Researcher: The target is a type II secretion system protein GspF domain-containing protein from Lentisphaerota.

Target sequence: MNLPDKQQRNARFWRKFLRLTRGRVPVLRTLEVVAGEENDAAFRAVISSIKEAMEQGTSMSQALRKYPSEFSASVIELVGMAEKSGAWDEILREIVDGLSEGTFE

Starting antibody Fv, numbered sequentially along each chain: VH: EVQLVESGGGLVQPKGSLKLSCAASGFYFSVYAMNWVRQAPGKGLEWVARIKNKHSNYVTYYADSVKDRFTISRDDSQSMLYLQMNNLKTEDTAMYYCVRGPRGYWGQGTSVTVSS VL: DIQMTQSPASLSASVGETVTITCRASGNVNGRLAWFQQKQGKSPQLLVYNANNLGDGVPSRFSGSGSGTQYSLKINSLQPEDFGSYYCQHLYGSPYTFGGGTKLEIK

Structure prediction before any mutation:
């Protein structure tokens, strides 16, 4: 089975993010790498905007809120929890699994 | 680690009522949809009910076999899932599991026996 | 409502054999299909989610495949611990129905 094109792209984004974070790649570099690999120009611009906001001191969870059609409230809440706790590896796994399995709905 | 612990099962007469509870820990309960699944003795698995998270306004779904008799609910502040079972029938006899699917996070179950 | 037809209902096989269990959905479930193993007296455990992704700690001899309405679970080189019951479930929408199960017994 294939997810709708947008859901497939979002799942790929978070899988790449998890892989790079587990490889200890810093978050701004991760966003740079994922943007460079993204073929959809509109979504590449979203990723670049998130990176730019974070370079200016905006938290990742706040940057994601600007794009509610791309990032659900459940995902944004989990990112915010990772920011507070530092438990990125565990929370990114929850994000990937929940999006892939539809358990947040 | 993810844990789901069911309680509240027991022996009950037909047309009686029972409320099951599930205590959740080890994950951010409030962002997940939750389910009840049952298994009658010697039978297969039957999905019973689902409740969506707060961002989906806690929308609920029920199997036809339990609709209008069972009510699923949750308390996110206490990380609790509930199943209120009314007008119980002998065919409701089963092990009841609390489930955060599909990563295989199942509780150990609580047994409900509906018998005269 | 989407119904899941699982086959076979029972299966006898020897250690080392390869077996395949199938589930057919009465409507498209768009790959939102999971496989579970249940050993006697235990809670079910996830094997496969989203049709073809292995759950954590699941041996690579298990694999899932399929799309649309047709799905399969394959177990290569059966081991003694693989005997038990297997269920599919779709998660595409309410009702989130299970297949009828497959009991896998040692020959």
């Amino acid at each position: 089975m294939n997810l709708p094109d947008k859901q497939q792209r979002n799942a790929r984004f978070w899988r790449k993010f998890l892989r790079l974070t587990r490889g200890r790649v810093p978050v701004l570099r991760t966003l740079e790498v994922v943007a460079g690999e993204e073929n959809d120009a509109a979504f590449r611009a979203v990723i670049s905007s998130i990176k730019e906001a974070m370079e200016q001191g905006t938290s990742m969870s706040q940057a994601l809120r600007k794009y509610p059609s791309e990032f659900s409230a459940s995902v944004i809440e989990l990112v915010g929890m990772a920011e507070k706790s530092g438990a990125w590896d565990e929370i990114l796994r929850e994000i990937v699994d929940g999006l892939s399995e539809g358990t947040f709905e | 680690e993810v844990q789901l612990v069911e309680s509240g099962g027991g022996l009950v007469q037909p047309k009686g009522s029972l409320k099951l509870s599930c205590a959740a820990s080890g994950f951010y309960f409030s962002v997940y949809a939750m389910n009840w699944v049952r298994q009658a003795p010697g039978k297969g698995l039957e999905w019973v009910a689902r409740i969506k998270n707060k961002h989906s306004n806690y929308v609920t779904y029920y199997a036809d076999s339990v609709k209008d008799r069972f009510t699923i609910s949750r308390d996110d502040s206490q990380s609790m899932l509930y199943l209120q079972m009314n007008n119980l029938k002998t065919e409701d006899t089963a092990m009841y599991y609390c489930v955060r699917g599909p990563r295989g996070y199942w509780g150990q179950g609580t047994s409900v026996t509906v018998s005269s | 409502d989407i119904q899941m037809t699982q086959s076979p209902a029972s299966l006898s096989a020897s250690v080392g054999e390869t077996v395949t269990i199938t589930c057919r959905a009465s409507g498209n479930v768009n790959g939102r299909l999971a496989w579970f193993q249940q050993k006697q007296g235990k809670s079910p455990q996830l094997l496969v989610y989203n049709a073809n992704n292995l759950g954590d700690g699941v041996p690579s001899r298990f694999s899932g495949s399929g799309s649309g309405t047709q799905y399969s679970l394959k177990i290569n080189s059966l081991q003694p611990e693989d005997f038990g019951s297997y269920y599919c479930q779709h998660l595409y929408g309410s009702p989130y129905t299970f297949g009828g199960g497959t009991k896998l017994e040692i020959k």

Every structure and binding effect here is a computational prediction, not a measurement.

Does changing heavy-chain Tyr28 to Glu and heavy-chain Arg103 to Tyr make this a weaker binder?

Modeller: Yes, it is predicted to be weaker. Tyr28, in CDR-H1, lies against target Leu78, Met81, Ile91 and Glu94, while Arg103, in CDR-H3, forms a salt bridge with target Asp97. The variant has no reliable pose. Putting an acid on a largely greasy patch and removing a charge pair could both hurt, so the starting design remains the incumbent.

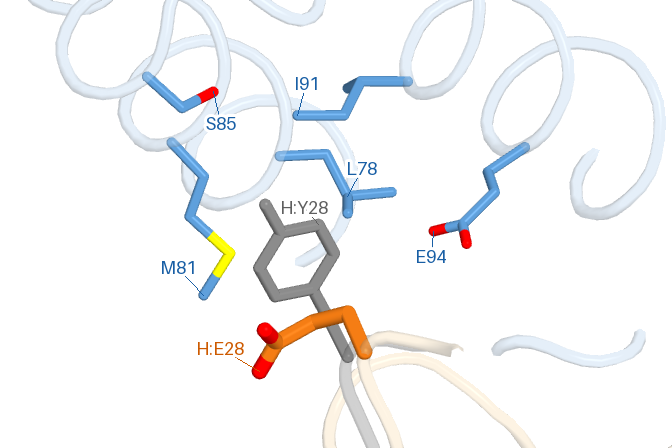
Heavy-chain Tyr28 to Glu, overlaid on the earlier pose near target Leu78, Met81, Ile91 and Glu94, with the old side chain gray, the new orange and target residues blue. Each close-up shows one of several predicted models, with close polar atoms joined by dashes; a bond that most other predictions lack is treated as absent in the text.

Researcher: Should heavy-chain Pro102 to Ile with light-chain Tyr49 to His be avoided?

Modeller: Not necessarily; the prediction is neutral. In CDR-H3, Pro102 rests on target Glu101 and Thr103, whereas Ile only grazes Glu101. In the light-chain framework, His49 leans on target Ser100 where Tyr leans on Glu101. The rearrangement brings no net gain, and neither change is kept.

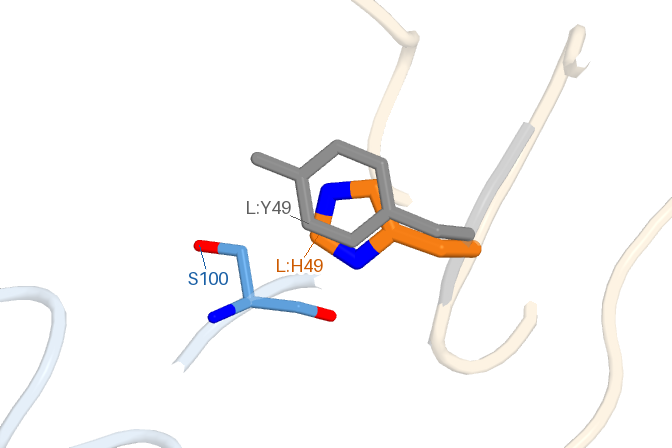
Light-chain Tyr49 to His beside target Ser100, with the old binder overlaid on the new pose.

Researcher: If we swap heavy-chain Ser56 to Lys, does the binder hold on any differently?

Modeller: Yes, it is predicted to hold on better. In CDR-H2, Ser56 just brushes target Glu105, and Lys brushes both Phe104 and Glu105. A positive charge near the target's acidic end may help, though no salt bridge appears. Elsewhere, heavy-chain Ala33 engages target Thr103 more closely, while heavy-chain Val31 and Asn53 let go of target Phe104. This becomes the incumbent.

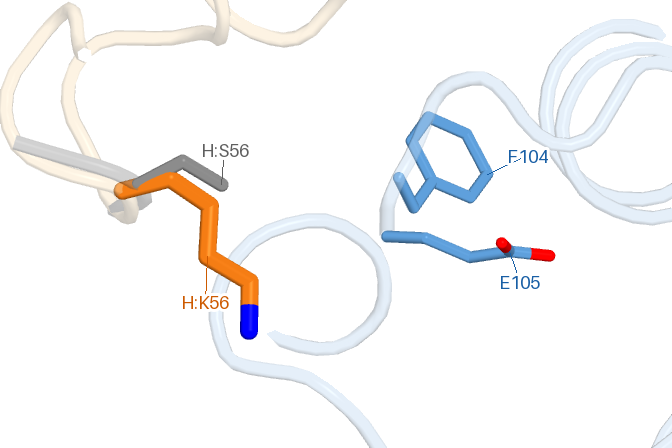
Heavy-chain Ser56 to Lys near target Phe104 and Glu105.

Researcher: How does heavy-chain Tyr28 to Phe look for binding?

Modeller: Poor; predicted binding deteriorates. Phe lacks only the hydroxyl, and it keeps both the packing against target Leu78, Met81, Ile91 and Glu94 and the backbone hydrogen bond to Glu94. The contacts don't explain the drop. Tyr stays.

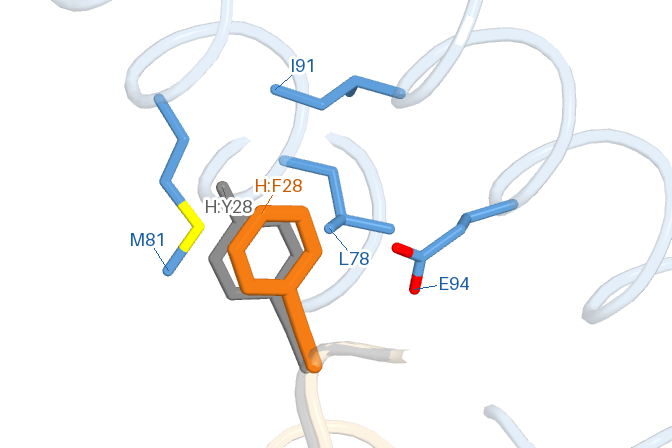
Heavy-chain Tyr28 to Phe among target Leu78, Met81, Ile91 and Glu94.

Researcher: Might heavy-chain Asn53 to Thr weaken the binder?

Modeller: Yes, it is predicted to be far weaker. Asn53, in CDR-H2, hydrogen-bonds to target Ser74, and with Thr the complex has no dependable pose. Thr is polar too, but it is shorter and branches near the backbone, so it may miss that partner or disturb the loop. Asn stays.

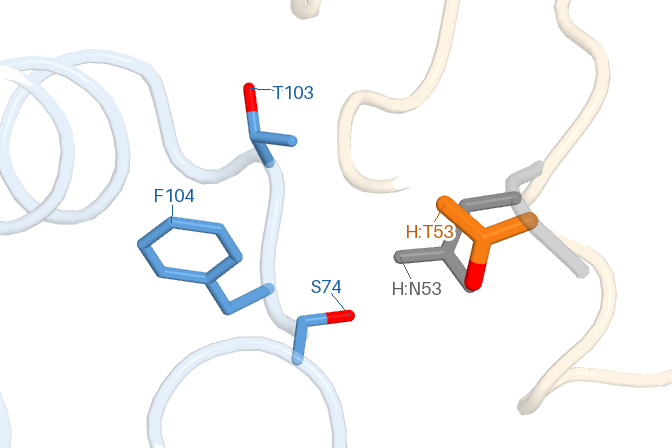
Heavy-chain Asn53 to Thr near target Ser74, Thr103 and Phe104.

Researcher: Is light-chain Asn30 to Met something to avoid?

Modeller: Not especially; it is modelled as neutral. Asn30, in CDR-L1, skims target Asn2 and Pro4, and Met skims Asn2 and Leu3. Such glancing contact probably buries too little of the hydrophobic side chain to matter. The incumbent stands.

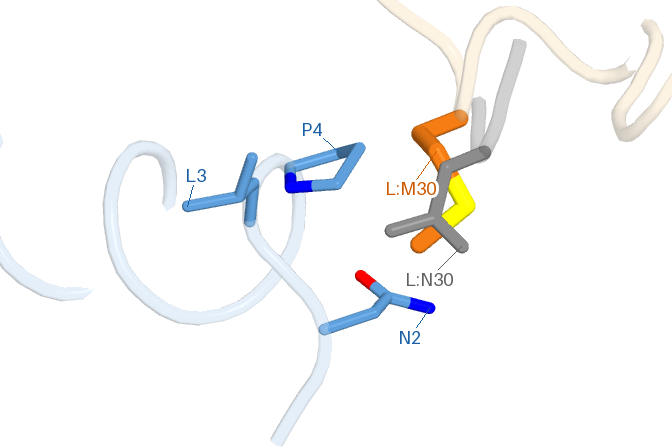
Light-chain Asn30 to Met near target Asn2, Leu3 and Pro4.

Researcher: With heavy-chain Ala33 to Gln and light-chain Arg32 to Met, does the grip differ?

Modeller: Not really; the predicted hold is much as before. Gln33, in CDR-H1, preserves Ala's backbone bonds and packing with target Thr103, and adds a hydrogen bond to the backbone of target Glu105. In CDR-L1, Met32 gives up Arg's packing on target Leu3 and only grazes Gln7. A gain and a loss may cancel, or both may be small. The pair is not kept.

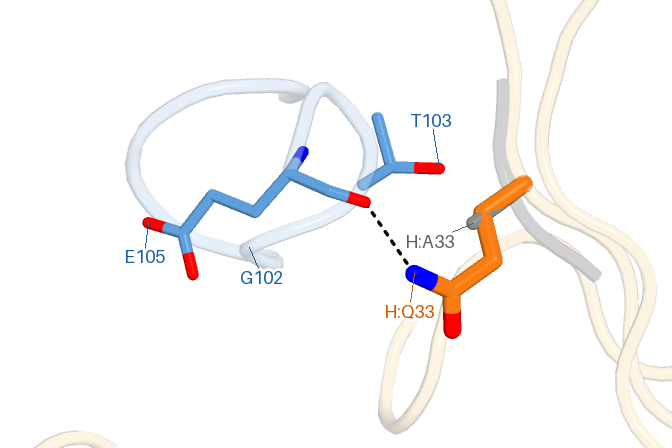
Heavy-chain Ala33 to Gln beside target Gly102, Thr103 and Glu105.

Researcher: How do heavy-chain Arg50 to Leu and heavy-chain Gly101 to Phe look?

Modeller: Unremarkable, with predicted binding about unchanged. Arg50, in CDR-H2, hydrogen-bonds to the backbone of target Gly102, while Leu finds no lasting partner. Phe101, in CDR-H3, grazes target Thr103 just as Gly does. The pose shifts: heavy-chain Ala33 loses its backbone bonds to Thr103, but heavy-chain Ser30 reaches target Glu77 and heavy-chain Arg103 pairs with target Glu101. That looks like an even trade, and the incumbent stands.

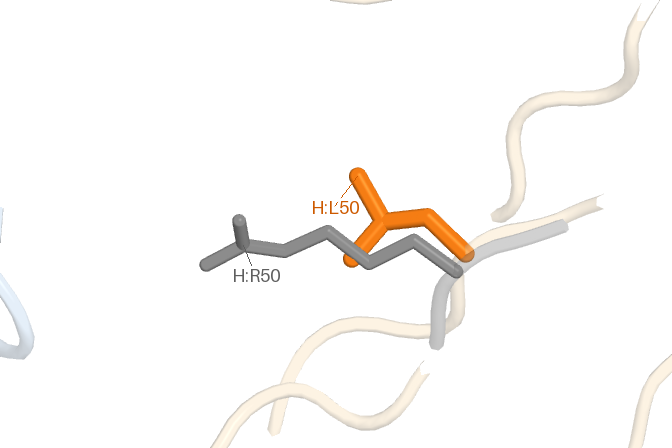
Heavy-chain Arg50 to Leu, with the old binder overlaid on the new pose and no target residue close enough to draw.

Researcher: Would heavy-chain Ser30 to Lys with heavy-chain Ala33 to Gln give a weaker binder?

Modeller: Not weaker; it is predicted to be stronger, in fact. Ser30, in CDR-H1, has no stable contact, whereas the longer, positive Lys forms a salt bridge with target Glu77. Gln33 still packs on and bonds to target Thr103, but exchanges the backbone-to-backbone bond there for a hydrogen bond to the backbone of Gly102. The charge pair is a plausible contributor, though neither change appears alone. Both enter the incumbent.

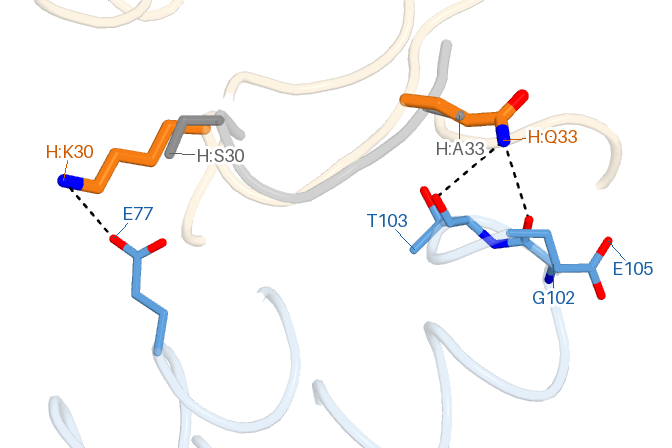
Heavy-chain Ser30 to Lys and Ala33 to Gln near target Glu77, Gly102, Thr103 and Glu105.

Researcher: Should heavy-chain Val31 to Phe be avoided?

Modeller: No, it boosts predicted binding. Val31, in CDR-H1, touches target Glu77 and Leu78, and the Phe ring extends that coverage to Ser74 and Met81. It probably buries more of this partly hydrophobic helical surface. Nearby, heavy-chain Tyr28 leaves Leu78 and gains packing and a hydrogen bond with target Glu90. Phe31 joins the incumbent.

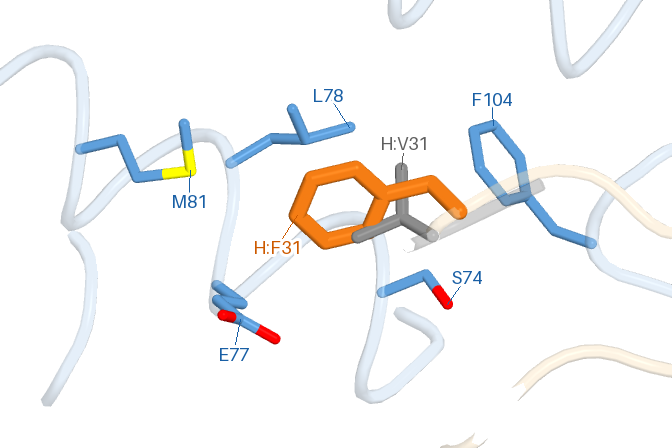
Heavy-chain Val31 to Phe near target Ser74, Glu77, Leu78, Met81 and Phe104.

Researcher: If we swap heavy-chain Arg100 to Lys and light-chain Gly31 to Val, does the hold change?

Modeller: Yes, the predicted hold is far poorer. Arg100, in CDR-H3, forms a salt bridge with target Glu101 that Lys fails to maintain. Val31, in CDR-L1, loses Gly's faint touch on target Pro4. Heavy-chain Gln33 and Arg103 also lose their hydrogen bonds to the target backbone. The salt bridge is a suspect, but this step cannot separate the changes. Neither is kept.

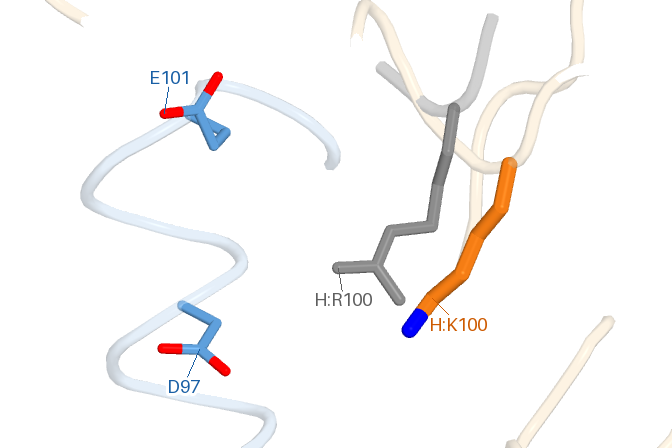
Heavy-chain Arg100 to Lys near target Asp97 and Glu101.

Researcher: How does heavy-chain Phe31 back to Val look, together with light-chain Asn53 to Glu?

Modeller: Poor; computed binding falls. Val31 picks up target Phe104 but surrenders Ser74 and Met81, and heavy-chain Tyr28 loses target Glu90. In CDR-L2, Asn53 only skims target Gln8, whereas Glu hydrogen-bonds to it and forms a salt bridge with Arg15. Given the earlier step at heavy-chain position 31, losing the ring probably outweighs those polar gains. The incumbent stands.

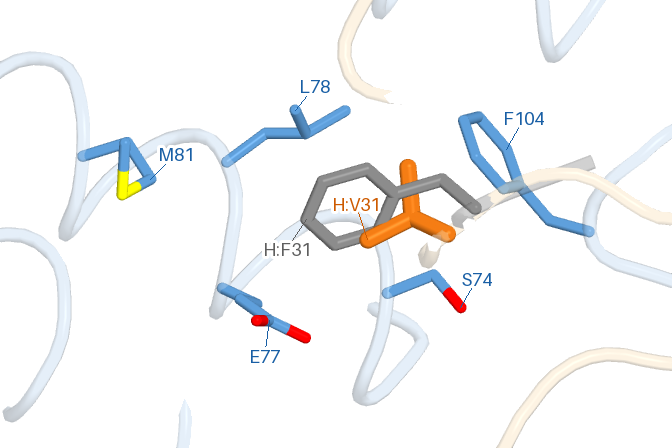
Heavy-chain Phe31 to Val near target Ser74, Glu77, Leu78, Met81 and Phe104.

Researcher: Do heavy-chain Phe27 to Glu and heavy-chain Gly104 to Tyr weaken the binder?

Modeller: Yes, by a large predicted margin. Phe27, in CDR-H1, brushes target Glu94, and Glu makes no consistent contact. Tyr104, in CDR-H3, presses against target Glu101, which Gly only grazes, and the salt bridge from heavy-chain Arg100 to Glu101 disappears. The new ring may crowd that pairing, or losing Phe may unsettle CDR-H1. Both changes are dropped.

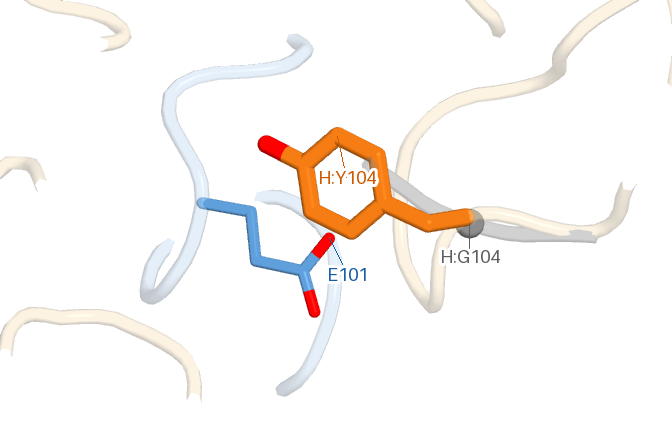
Heavy-chain Gly104 to Tyr beside target Glu101, with the old binder overlaid on the new pose.

Researcher: Should heavy-chain Arg100 to Lys be avoided on its own?

Modeller: Yes, predicted binding drops sharply. The salt bridge to target Glu101 dwindles to a glancing touch, so this change can account for a large loss without light-chain Val31. Charge alone seems insufficient: Arg's longer reach and flat guanidinium group probably meet the carboxylate in a way Lys cannot. Arg stays.

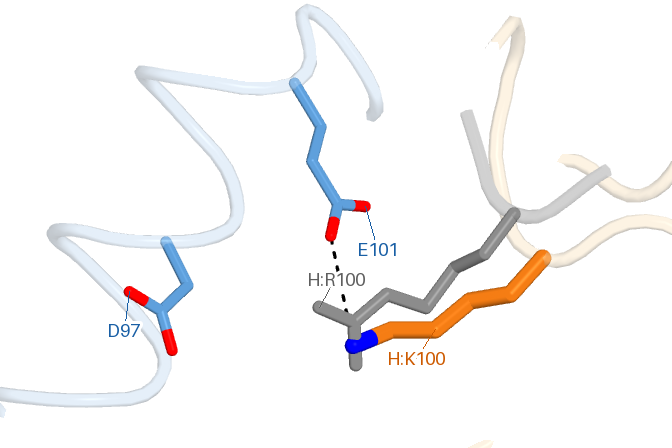
Heavy-chain Arg100 to Lys near target Asp97 and Glu101.

Researcher: If we swap heavy-chain Tyr28 to Met, does the binder hold on differently?

Modeller: Not really; the prediction is about the same. Met keeps the packing on target Glu90, Ile91 and Glu94 and the backbone bond to Glu94, but loses the Met81 contact and the hydrogen bond to Glu90. Neither ring nor hydroxyl seems essential in this design, which leaves the earlier drop with Phe unexplained. The incumbent keeps Tyr.

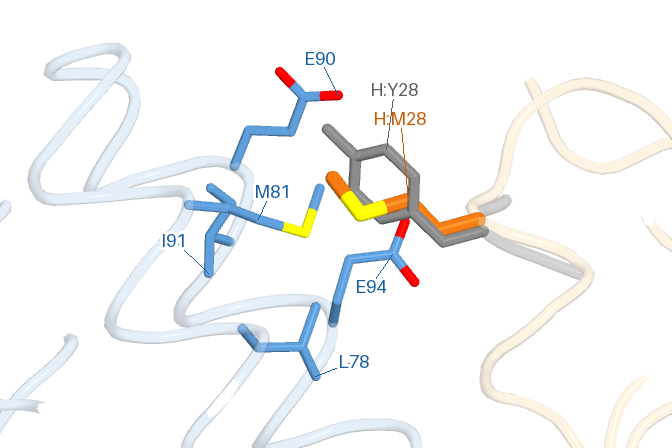
Heavy-chain Tyr28 to Met near target Leu78, Met81, Glu90, Ile91 and Glu94.

Researcher: How does light-chain Arg32 to Ser look?

Modeller: Very poor; predicted binding falls steeply. Arg32 now packs on target Pro4 and forms a salt bridge with Glu105, linking the target's two ends. Ser merely brushes Pro4, and heavy-chain Gln33 loses its bond to target Gly102. The earlier neutral pair containing Met32 comes from a design without that salt bridge, so length, charge or both may matter here. Arg stays.

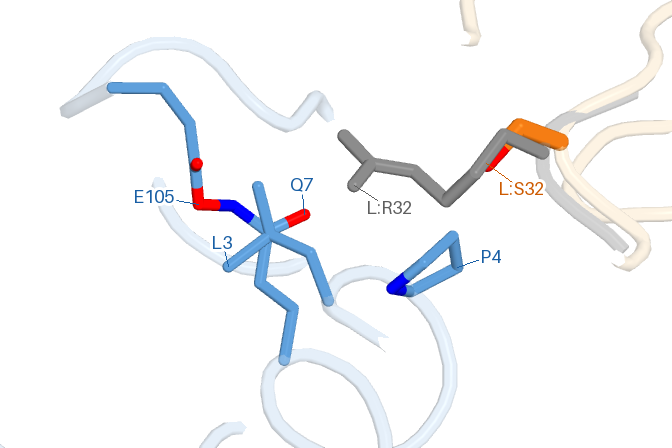
Light-chain Arg32 to Ser near target Leu3, Pro4, Gln7 and Glu105.

Researcher: Does heavy-chain His55 to Ser make a weaker binder?

Modeller: Yes, much weaker in the prediction. His55, in CDR-H2, rests against target Ala73 and Ser74 and hydrogen-bonds to Glu77. Ser offers a hydrogen bond to Ser74 instead, which apparently cannot replace a ring that both covers the surface and reaches the acid. His stays.

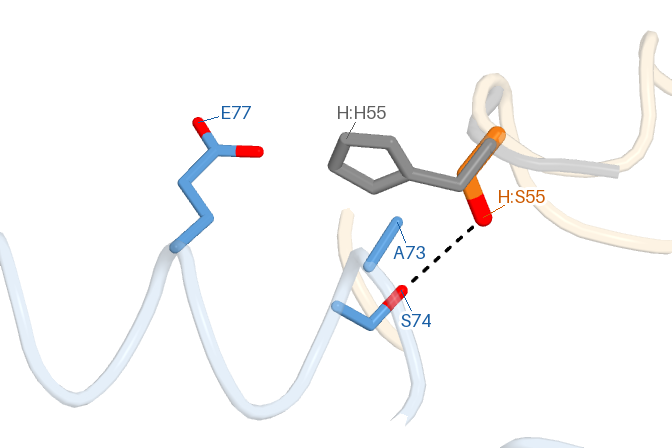
Heavy-chain His55 to Ser near target Ala73, Ser74 and Glu77.

Researcher: Which design is best overall?

Modeller: The incumbent, carrying heavy-chain Ser30 to Lys, Val31 to Phe, Ala33 to Gln and Ser56 to Lys. It is predicted to bind far better than the start, with a confidently modelled interface.

Its sequence is: VH: EVQLVESGGGLVQPKGSLKLSCAASGFYFKFYQMNWVRQAPGKGLEWVARIKNKHKNYVTYYADSVKDRFTISRDDSQSMLYLQMNNLKTEDTAMYYCVRGPRGYWGQGTSVTVSS VL: DIQMTQSPASLSASVGETVTITCRASGNVNGRLAWFQQKQGKSPQLLVYNANNLGDGVPSRFSGSGSGTQYSLKINSLQPEDFGSYYCQHLYGSPYTFGGGTKLEIK

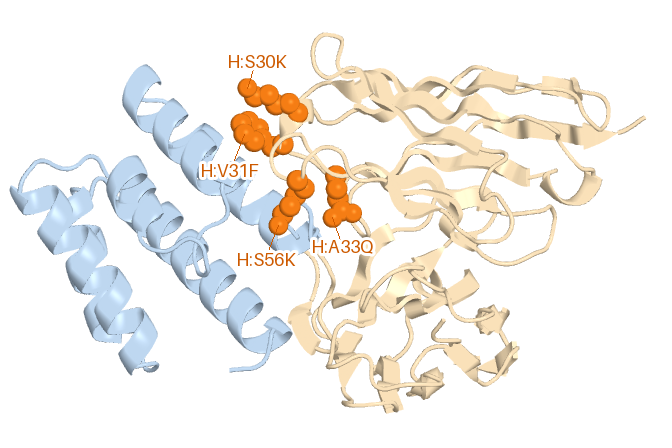
The whole final complex, with the target pale blue, the binder pale orange and side chains that differ from the start as orange spheres.

Researcher: What does this target want from a binder?

Modeller: The predictions favor positive side chains that reach its acids: heavy-chain Arg100 for Glu101, light-chain Arg32 for Glu105, and probably heavy-chain Lys30 for Glu77, with Lys at heavy-chain 56 near the target's tail. On the helices they favor heavy-chain Phe31 over Leu78 and Met81, and Tyr or Met at heavy-chain 28 against Ile91. Heavy-chain Asn53 and His55 supply polar contacts to target Ser74 and Glu77, while heavy-chain Gln33 meets the target loop at Gly102 and Thr103.

They disfavor shrinking heavy-chain Phe31, His55 or light-chain Arg32, and even the conservative heavy-chain changes Arg100 to Lys, Asn53 to Thr and Tyr28 to Phe. Glu at heavy-chain 27 or 28 and Tyr at heavy-chain 103 or 104 also look risky, though each appears only alongside another change.